The surface that this minibinder covers on its target, a DUF1795 domain-containing protein, is a patch of β-strands bordered by loops, where hydrophobic side chains lie among charged ones. No assay has been run: the structures and all effects on binding are a model's predictions.

Target sequence: MVEFRYSLGLPTGWHEVPAGELADDSATDAPLARARRLVSAEGRPGRRYFVYLGDGEPTGATVRAWAFLELLPRGGVTIDEFAAAASAPRVVSDEATVFRRQAERVELAGLPCVVVHDVVEPGGASGGRALHQRLVVTYFPGDPAVVVRFEVSSPDLLVFDDFVRSGVEFANTLRLHEEAPA

Starting binder sequence: MDEEEKKILKEIIEFLKKVIEVMDKPIDIVWEMFTEAKRIYHRFKDSGGGNPEIIKILKNLLKVILEIFYDLGEPNGEMYEILEELEKELRRS

Folding the sequences together gives this model.
């Protein structure tokens, strides 16, 4: 059996949040521990988390954006079917009100992908005009059982000069490595 | 649900789909306006000639465009949620 490993390059300002570290009091002072608490609410095995840190007050950097990478079952869905569903003008989400969605089929990291850019208001009314951007890249590798999902989110509409370009450039660093048993 | 109610739901669903399709266009345009204004703001700020008064004016422009975007985007998003609720009711029958 051949196992595949997926890796991403880290653009300037991005850091990976290590899996498996959760301490009750570490989240108050360390930027990466705070970031891990923010992103680990869903706590999924096999999901890798990343944060973009801004330079903030002397006690720590501010998390300005976050991302995750995961492997998901493809469930028999073709890229054509996925792209058609993502490109439909009707956008429905239980977790957020979607103000705008753009979907595009592209090739990234040598893989067929669907890229979706959303502007959303998160559920739970987090203080009125709290808009977030999300960029979701779904890669369709040669293995028909899986897709790779990469998501970048930010509540700061000004965090990058071009959020979509920055997210796509990050997504384009994905490397697929075949692992042979020793 | 009887056949007459199903027929009425289908008509409402089709009407909402048409309204949403029309409204998506101006929402996209206003988002593009925000994106372009943001690019101009960053270019001006990064040029090193950032007059504080002009920076303040550009930030205010971004705020105004976002207010327009929010006022169009929020009701449109809510119409999509209503559409989902109606489609669920139709499938439940």

From the binder's first helix, W31 rests on the target's R100, H117, V119 and Q133, while F34 and K38 meet the loop around target L157. From the second helix, F69 and Y70 cover target F99 and L131, and Y80 reaches the loop at target P89. Each step edits the current lead, initially this starting design, and is compared with it.

Consider first D28N+E78M+E81P+E84S, which tends to leave predicted binding alone. Binder D28 forms a salt bridge with target R100 and a hydrogen bond to Q102; the neutral asparagine keeps only a hydrogen bond to R100. The other edited positions touch the target lightly or not at all. The salt bridge thus seems dispensable in this combination, and the lead is unchanged.

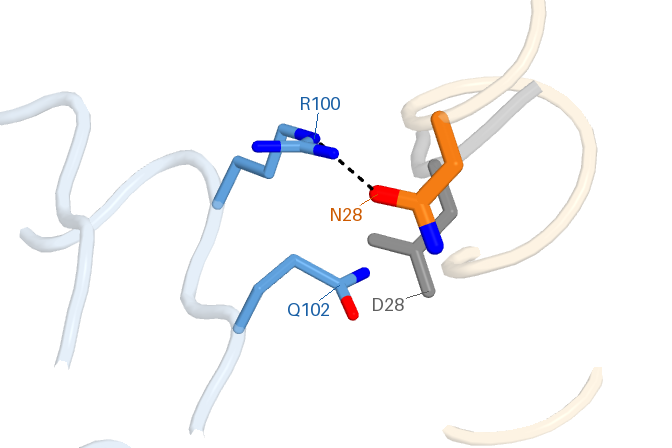
D28N beside target R100 and Q102, with the old side chain in gray, the new one in orange and target residues in blue. Only one of the repeated predictions is pictured each time, with dashes for its possible hydrogen bonds; a bond that most other predictions lack is treated as absent in the text.

The F34I+Y70D variant's predicted affinity falls sharply, and no reliable bound arrangement emerges. In the lead, binder F34 lies against target L157, and Y70 contacts F99, E121, R129 and L131 while hydrogen-bonding to E121. Aspartate would remove that broad ring and bring a negative charge near E121, although the loss of F34 may also contribute.

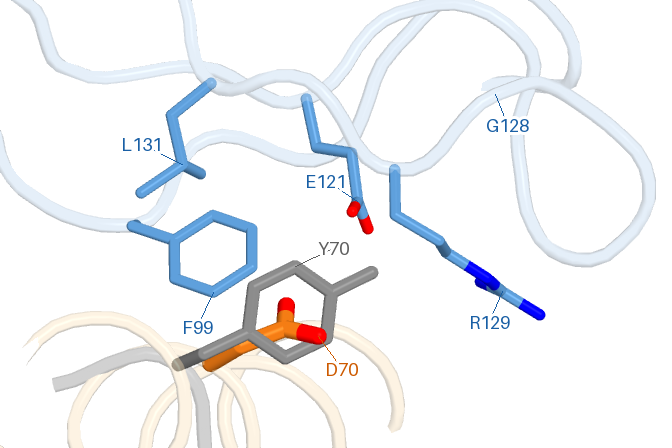
Y70D with target F99, E121, R129 and L131.

If E67T+F69Y+D71N+E74V is engineered into the binder, the target is expected to find it a far looser partner. The model cannot place it with confidence. F69Y adds a hydroxyl to a ring seated among target F99, R100, V119 and L131, where it may lack a partner, and D71N removes the charge that pairs with target R129. Either could outweigh any relief from removing binder E74's charge near target E121.

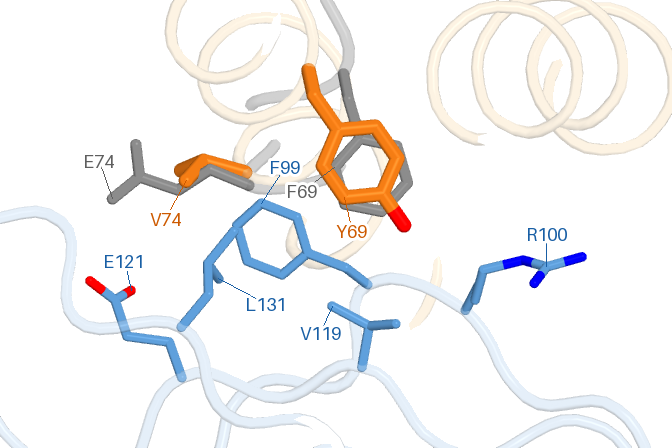
F69Y+E74V with target F99, R100, V119, E121 and L131.

For predicted binding, E81N+E84S is essentially inconsequential, and the lead stands. Binder position 81 goes from grazing target S93, A96 and T97 to grazing V92 and T97, while S84 comes just within reach of R90 and V91. These small polar side chains appear to add little at the edge of the site.

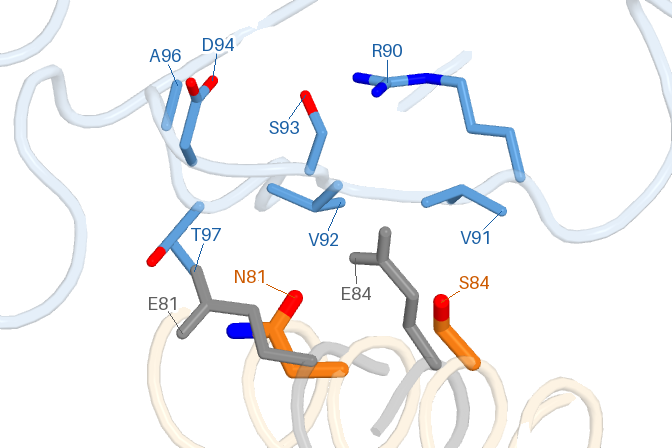
E81N+E84S with target R90, V91, V92, S93, A96 and T97.

Next comes D28L+K38A+Y80V+E84G, which tends to worsen modelled binding. Binder K38 hydrogen-bonds to the backbone of target L157 and F160 and lies along L158, whereas alanine only brushes L158. L28 gives up the salt bridge to target R100, and V80 loses the packing on P89. New contacts with L158 and F160 from elsewhere in the binder apparently fail to compensate.

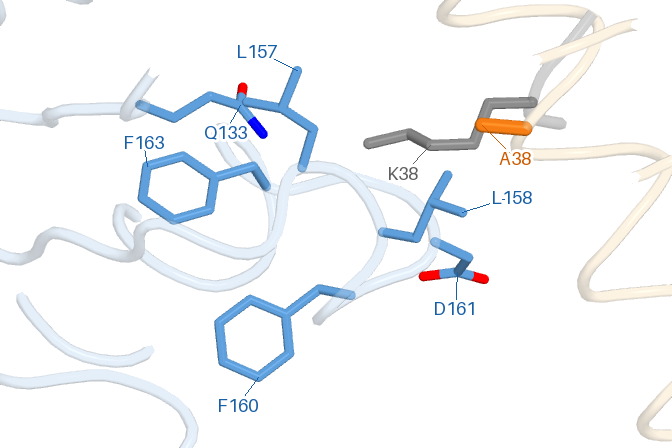
K38A with target L157, L158, F160 and D161.

The F34L+R39W+E67S+D71L variant's computed affinity drops steeply, leaving no dependable complex to inspect. The edits remove the salt bridges from binder R39 to target D162 and from binder D71 to target R129, and replace the ring on target L157. Losing R39 also removes a like charge near target R165, but any such benefit seems overwhelmed.

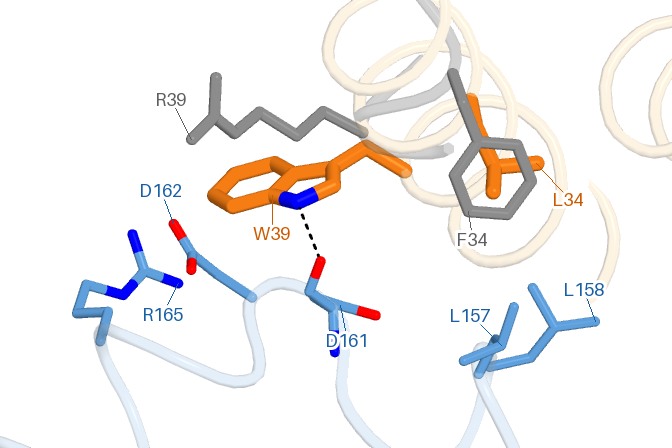
R39W+F34L with target L157, L158, D161, D162 and R165.

With F34V+Y80F built in, the target is predicted to find the binder a looser partner. F80 still rests on target P89, but the short V34 makes no lasting contact. Nearby binder residues settle against target L157 and L158, and K38 loses its hydrogen bond to the F160 backbone. These changes suggest position 34 as the cause, though the edits are not tested separately.

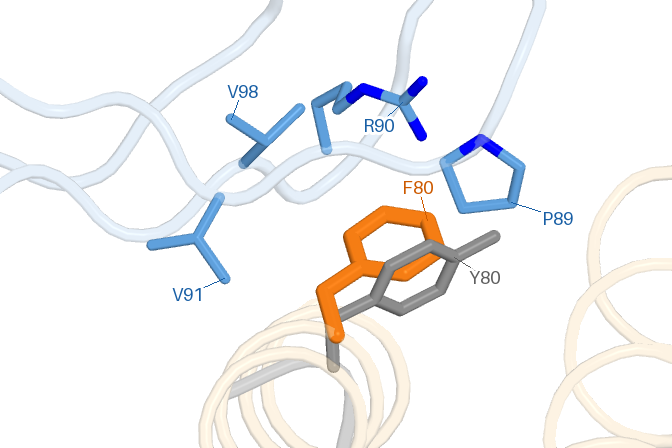
Y80F with target P89, R90, V91 and V98.

For binding to the target, H42L+L62M is predicted to be beneficial, and the variant becomes the current lead. Binder L42 lies against target D161 as the histidine did, and M62, like the leucine before it, only skims target L158. A subtly better fit along this loop is possible, but the contacts do not explain the gain.

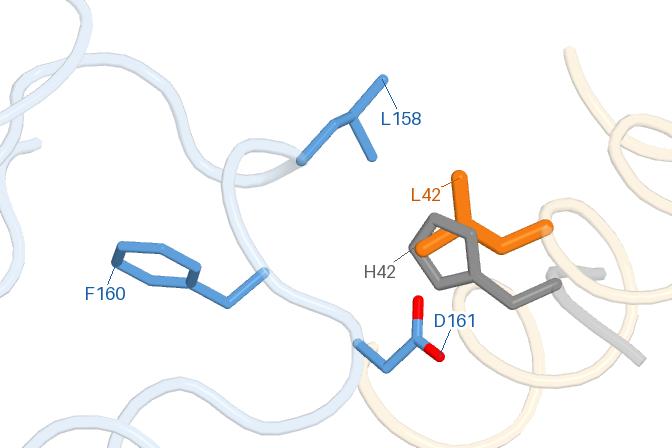
H42L with target L158, F160 and D161.

Take Y41T+F69W+E78M+E84A, which tends to weaken predicted binding greatly and yields no trustworthy placement. Binder positions 41, 78 and 84 have little or no contact with the target, which directs suspicion to F69W. An indole may not fit the space that phenylalanine occupies among target F99, R100, V119 and L131.

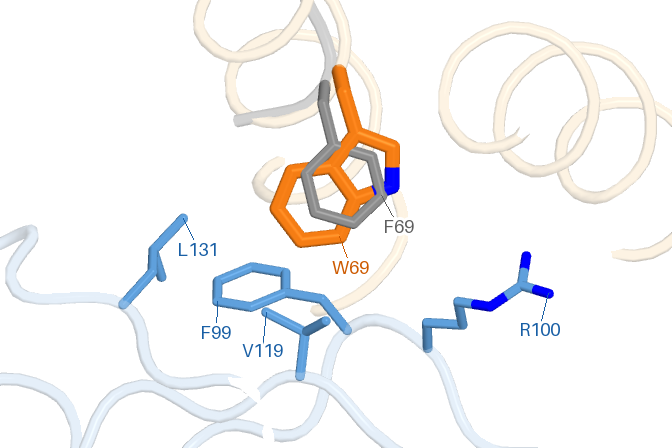
F69W with target F99, R100, V119 and L131.

The F34Q+F69L+D71M+E74D variant's expected affinity is much lower, and its position on the target is uncertain. The binder loses the rings that cover target L157 and F99, along with D71's salt bridge to R129, while D74 retains a negative charge on the side facing E121. Smaller and larger replacements for F69 have now both accompanied large losses, hinting at a requirement for shape.

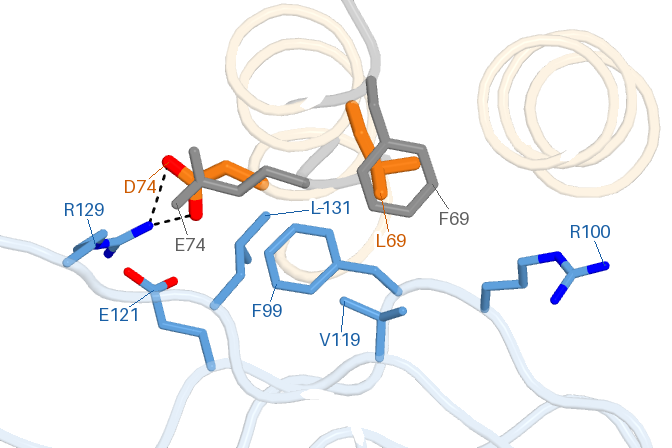
F69L+E74D with target F99, R100, V119, E121 and L131.

If L42I+G73Y is introduced, the target is expected to find a much looser partner. Binder G73 scarcely meets target F99; tyrosine packs against F99 and L131 and hydrogen-bonds to E121. However, the binder shifts: I42 lies on target D162 instead of D161, W31 leaves H117 and Q133 for F99 and L157, and F34 moves from L157 to L158. The added bulk plausibly wins local contacts by displacing a better overall fit.

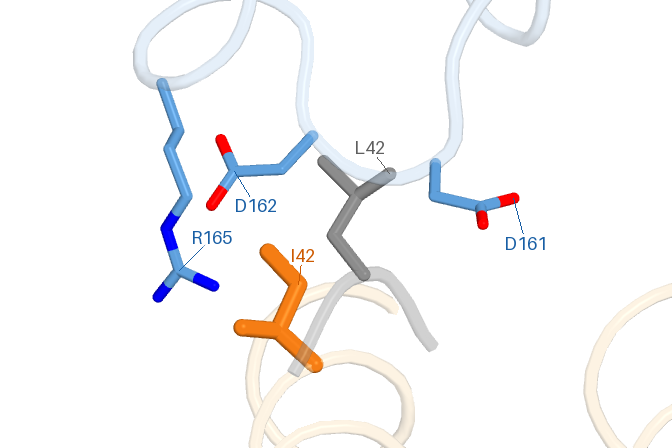
L42I with target D161, D162 and R165, the old binder overlaid on the new pose.

For modelled binding, K38R+E67K+G73Y+E74S is very harmful, and no convincing complex forms. In the current lead, binder K38 donates hydrogen bonds to the backbone of target L157, F160 and D161, a geometry that arginine's flat, broader head may not match. K67 would also bring positive charge toward target R129, and Y73 again adds bulk beside F99.

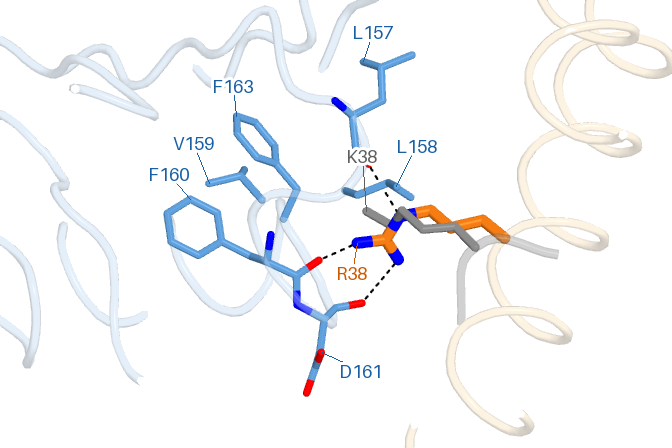
K38R with target L157, L158, F160 and D161.

Consider Y70R+G73V, which tends to erode computed binding severely, with no settled binding mode. Arginine could in principle pair with target E121, but it would sit near target R129 and give up tyrosine's ring contact with F99 and L131. Valine, meanwhile, adds a branched side chain where the binder's glycine passes close to F99.

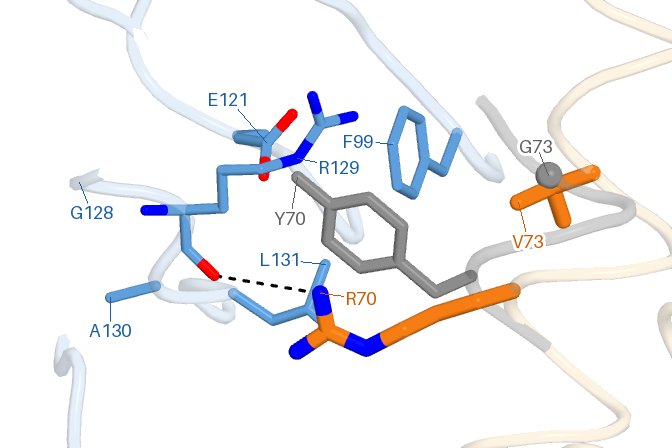
Y70R+G73V with target F99, E121, R129 and L131.

The K38T+M62Y+G73W+G77V variant's predicted affinity decreases greatly, and the model finds no secure fit. Threonine is probably too short to reach the target backbone that binder K38 binds. The other edits enlarge binder residues near target L158, F99, and T97 and V98, respectively, so crowding is also plausible.

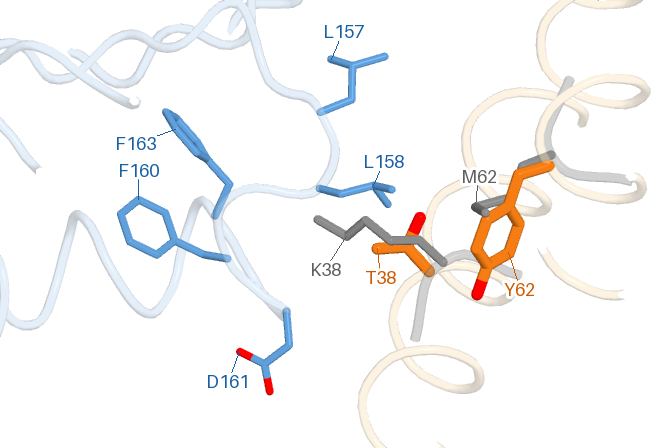
K38T+M62Y with target L157, L158, F160 and D161.

If E32N+E67D+E74Q+Y80H is engineered into the binder, the target is predicted to find it a tighter partner, and this variant becomes the current lead. Binder D67 makes a salt bridge and a backbone hydrogen bond with target R129, which E67 only grazed. Q74 stays on target F99 but replaces a like-charge encounter with E121 by a hydrogen bond. N32 gives up a salt bridge to target R100, and H80 keeps P89 while losing its packing on R90. Better charge matching around E121 and R129 is the likeliest explanation, though no edit is isolated.

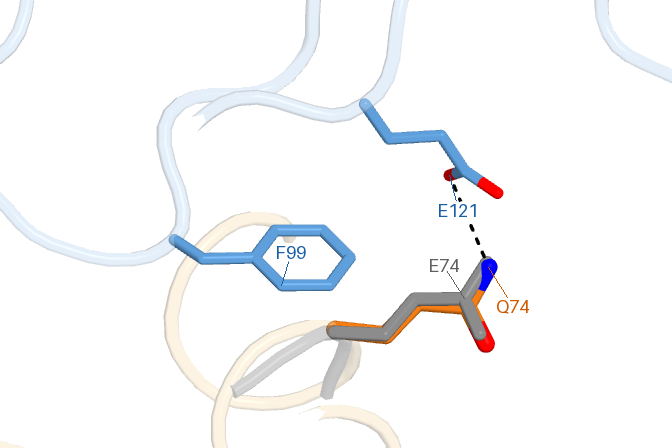
E74Q with target F99 and E121.

For predicted binding, F34L+K38R+D67A+Y70S is strongly harmful, and the binder cannot be reliably positioned. It loses the new D67 salt bridge to target R129 and the Y70 ring over F99 and L131, while both F34 and K38 change at the target's L157 loop. With both helices affected, the cause cannot be narrowed down.

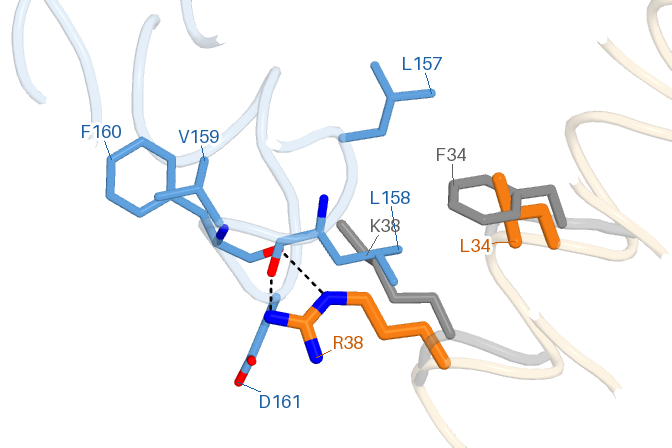
K38R+F34L with target L157, L158, F160 and D161.

Consider I27V+G77A+E81A+E84V, which tends to improve predicted binding and takes over as the current lead. Binder A81 trades glutamate's hydrogen bond to target T97 for packing on V91 and V92 and a backbone-to-backbone hydrogen bond with R90. V84 rests on target P89 and V91, which E84 only brushed, while V27 and A77 make light contacts. The hydrogen bonds from binder D67 to R129 and from Q74 to E121 disappear. Compact nonpolar residues seem to let the helix settle against this largely hydrophobic loop, which the polar N81 and S84 only grazed.

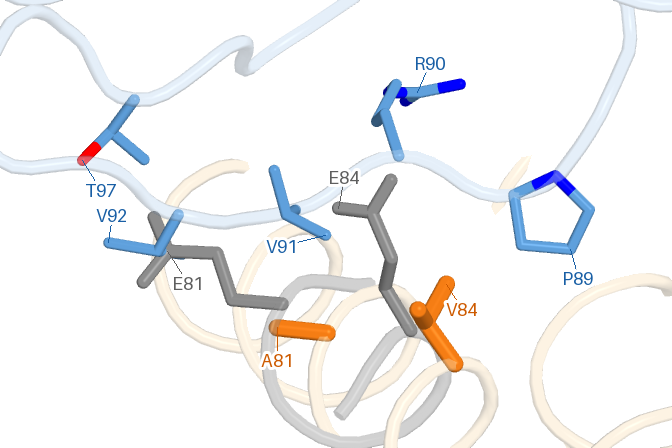
E81A+E84V with target P89, R90, V91, V92 and T97.

This last lead is the best design overall, carrying H42L+L62M, E32N+E67D+E74Q+Y80H and I27V+G77A+E81A+E84V. It is predicted to bind far better than the starting design, with a confidently modelled interface.

Final binder sequence: MDEEEKKILKEIIEFLKKVIEVMDKPVDIVWNMFTEAKRIYLRFKDSGGGNPEIIKILKNLMKVILDIFYDLGQPNAEMHAILVELEKELRRS

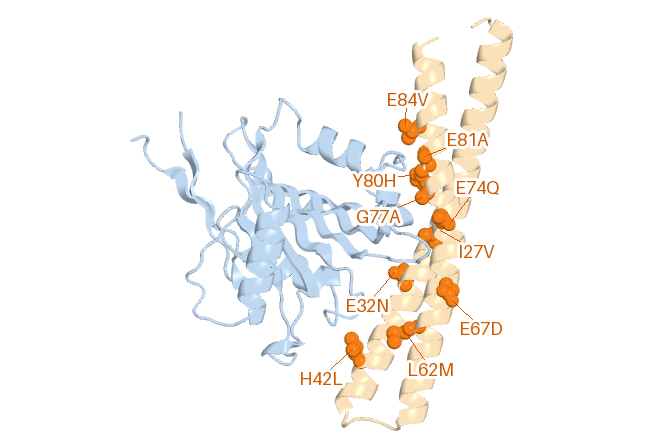
The final complex, with the target in pale blue, the binder in pale orange and the side chains that differ from the start as orange spheres.

The predictions favor an aromatic center on the target's strands, with binder F69 and Y70 over F99 and L131, and W31 over H117, V119 and Q133, although W31 is never varied. At the target's L157 loop they favor binder F34 for packing and K38 for backbone hydrogen bonds, supported by L42 and L66. Every variant that replaces F34, K38, F69 or Y70 fares worse, even with similar side chains, but always alongside other edits.

Around that center, the predictions favor acidic binder residues at 67 and 71 facing target R129, and a neutral glutamine at 74 beside target E121; the salt bridges to R100 appear less important. The target's loop from P89 to V92 is best met by binder H80 and the nonpolar A81, L83 and V84. The changes to avoid are those that shorten K38, resize the central rings, remove the acids facing R129, or put a bulky side chain at binder G73, where the helix seems to need a close approach to target F99.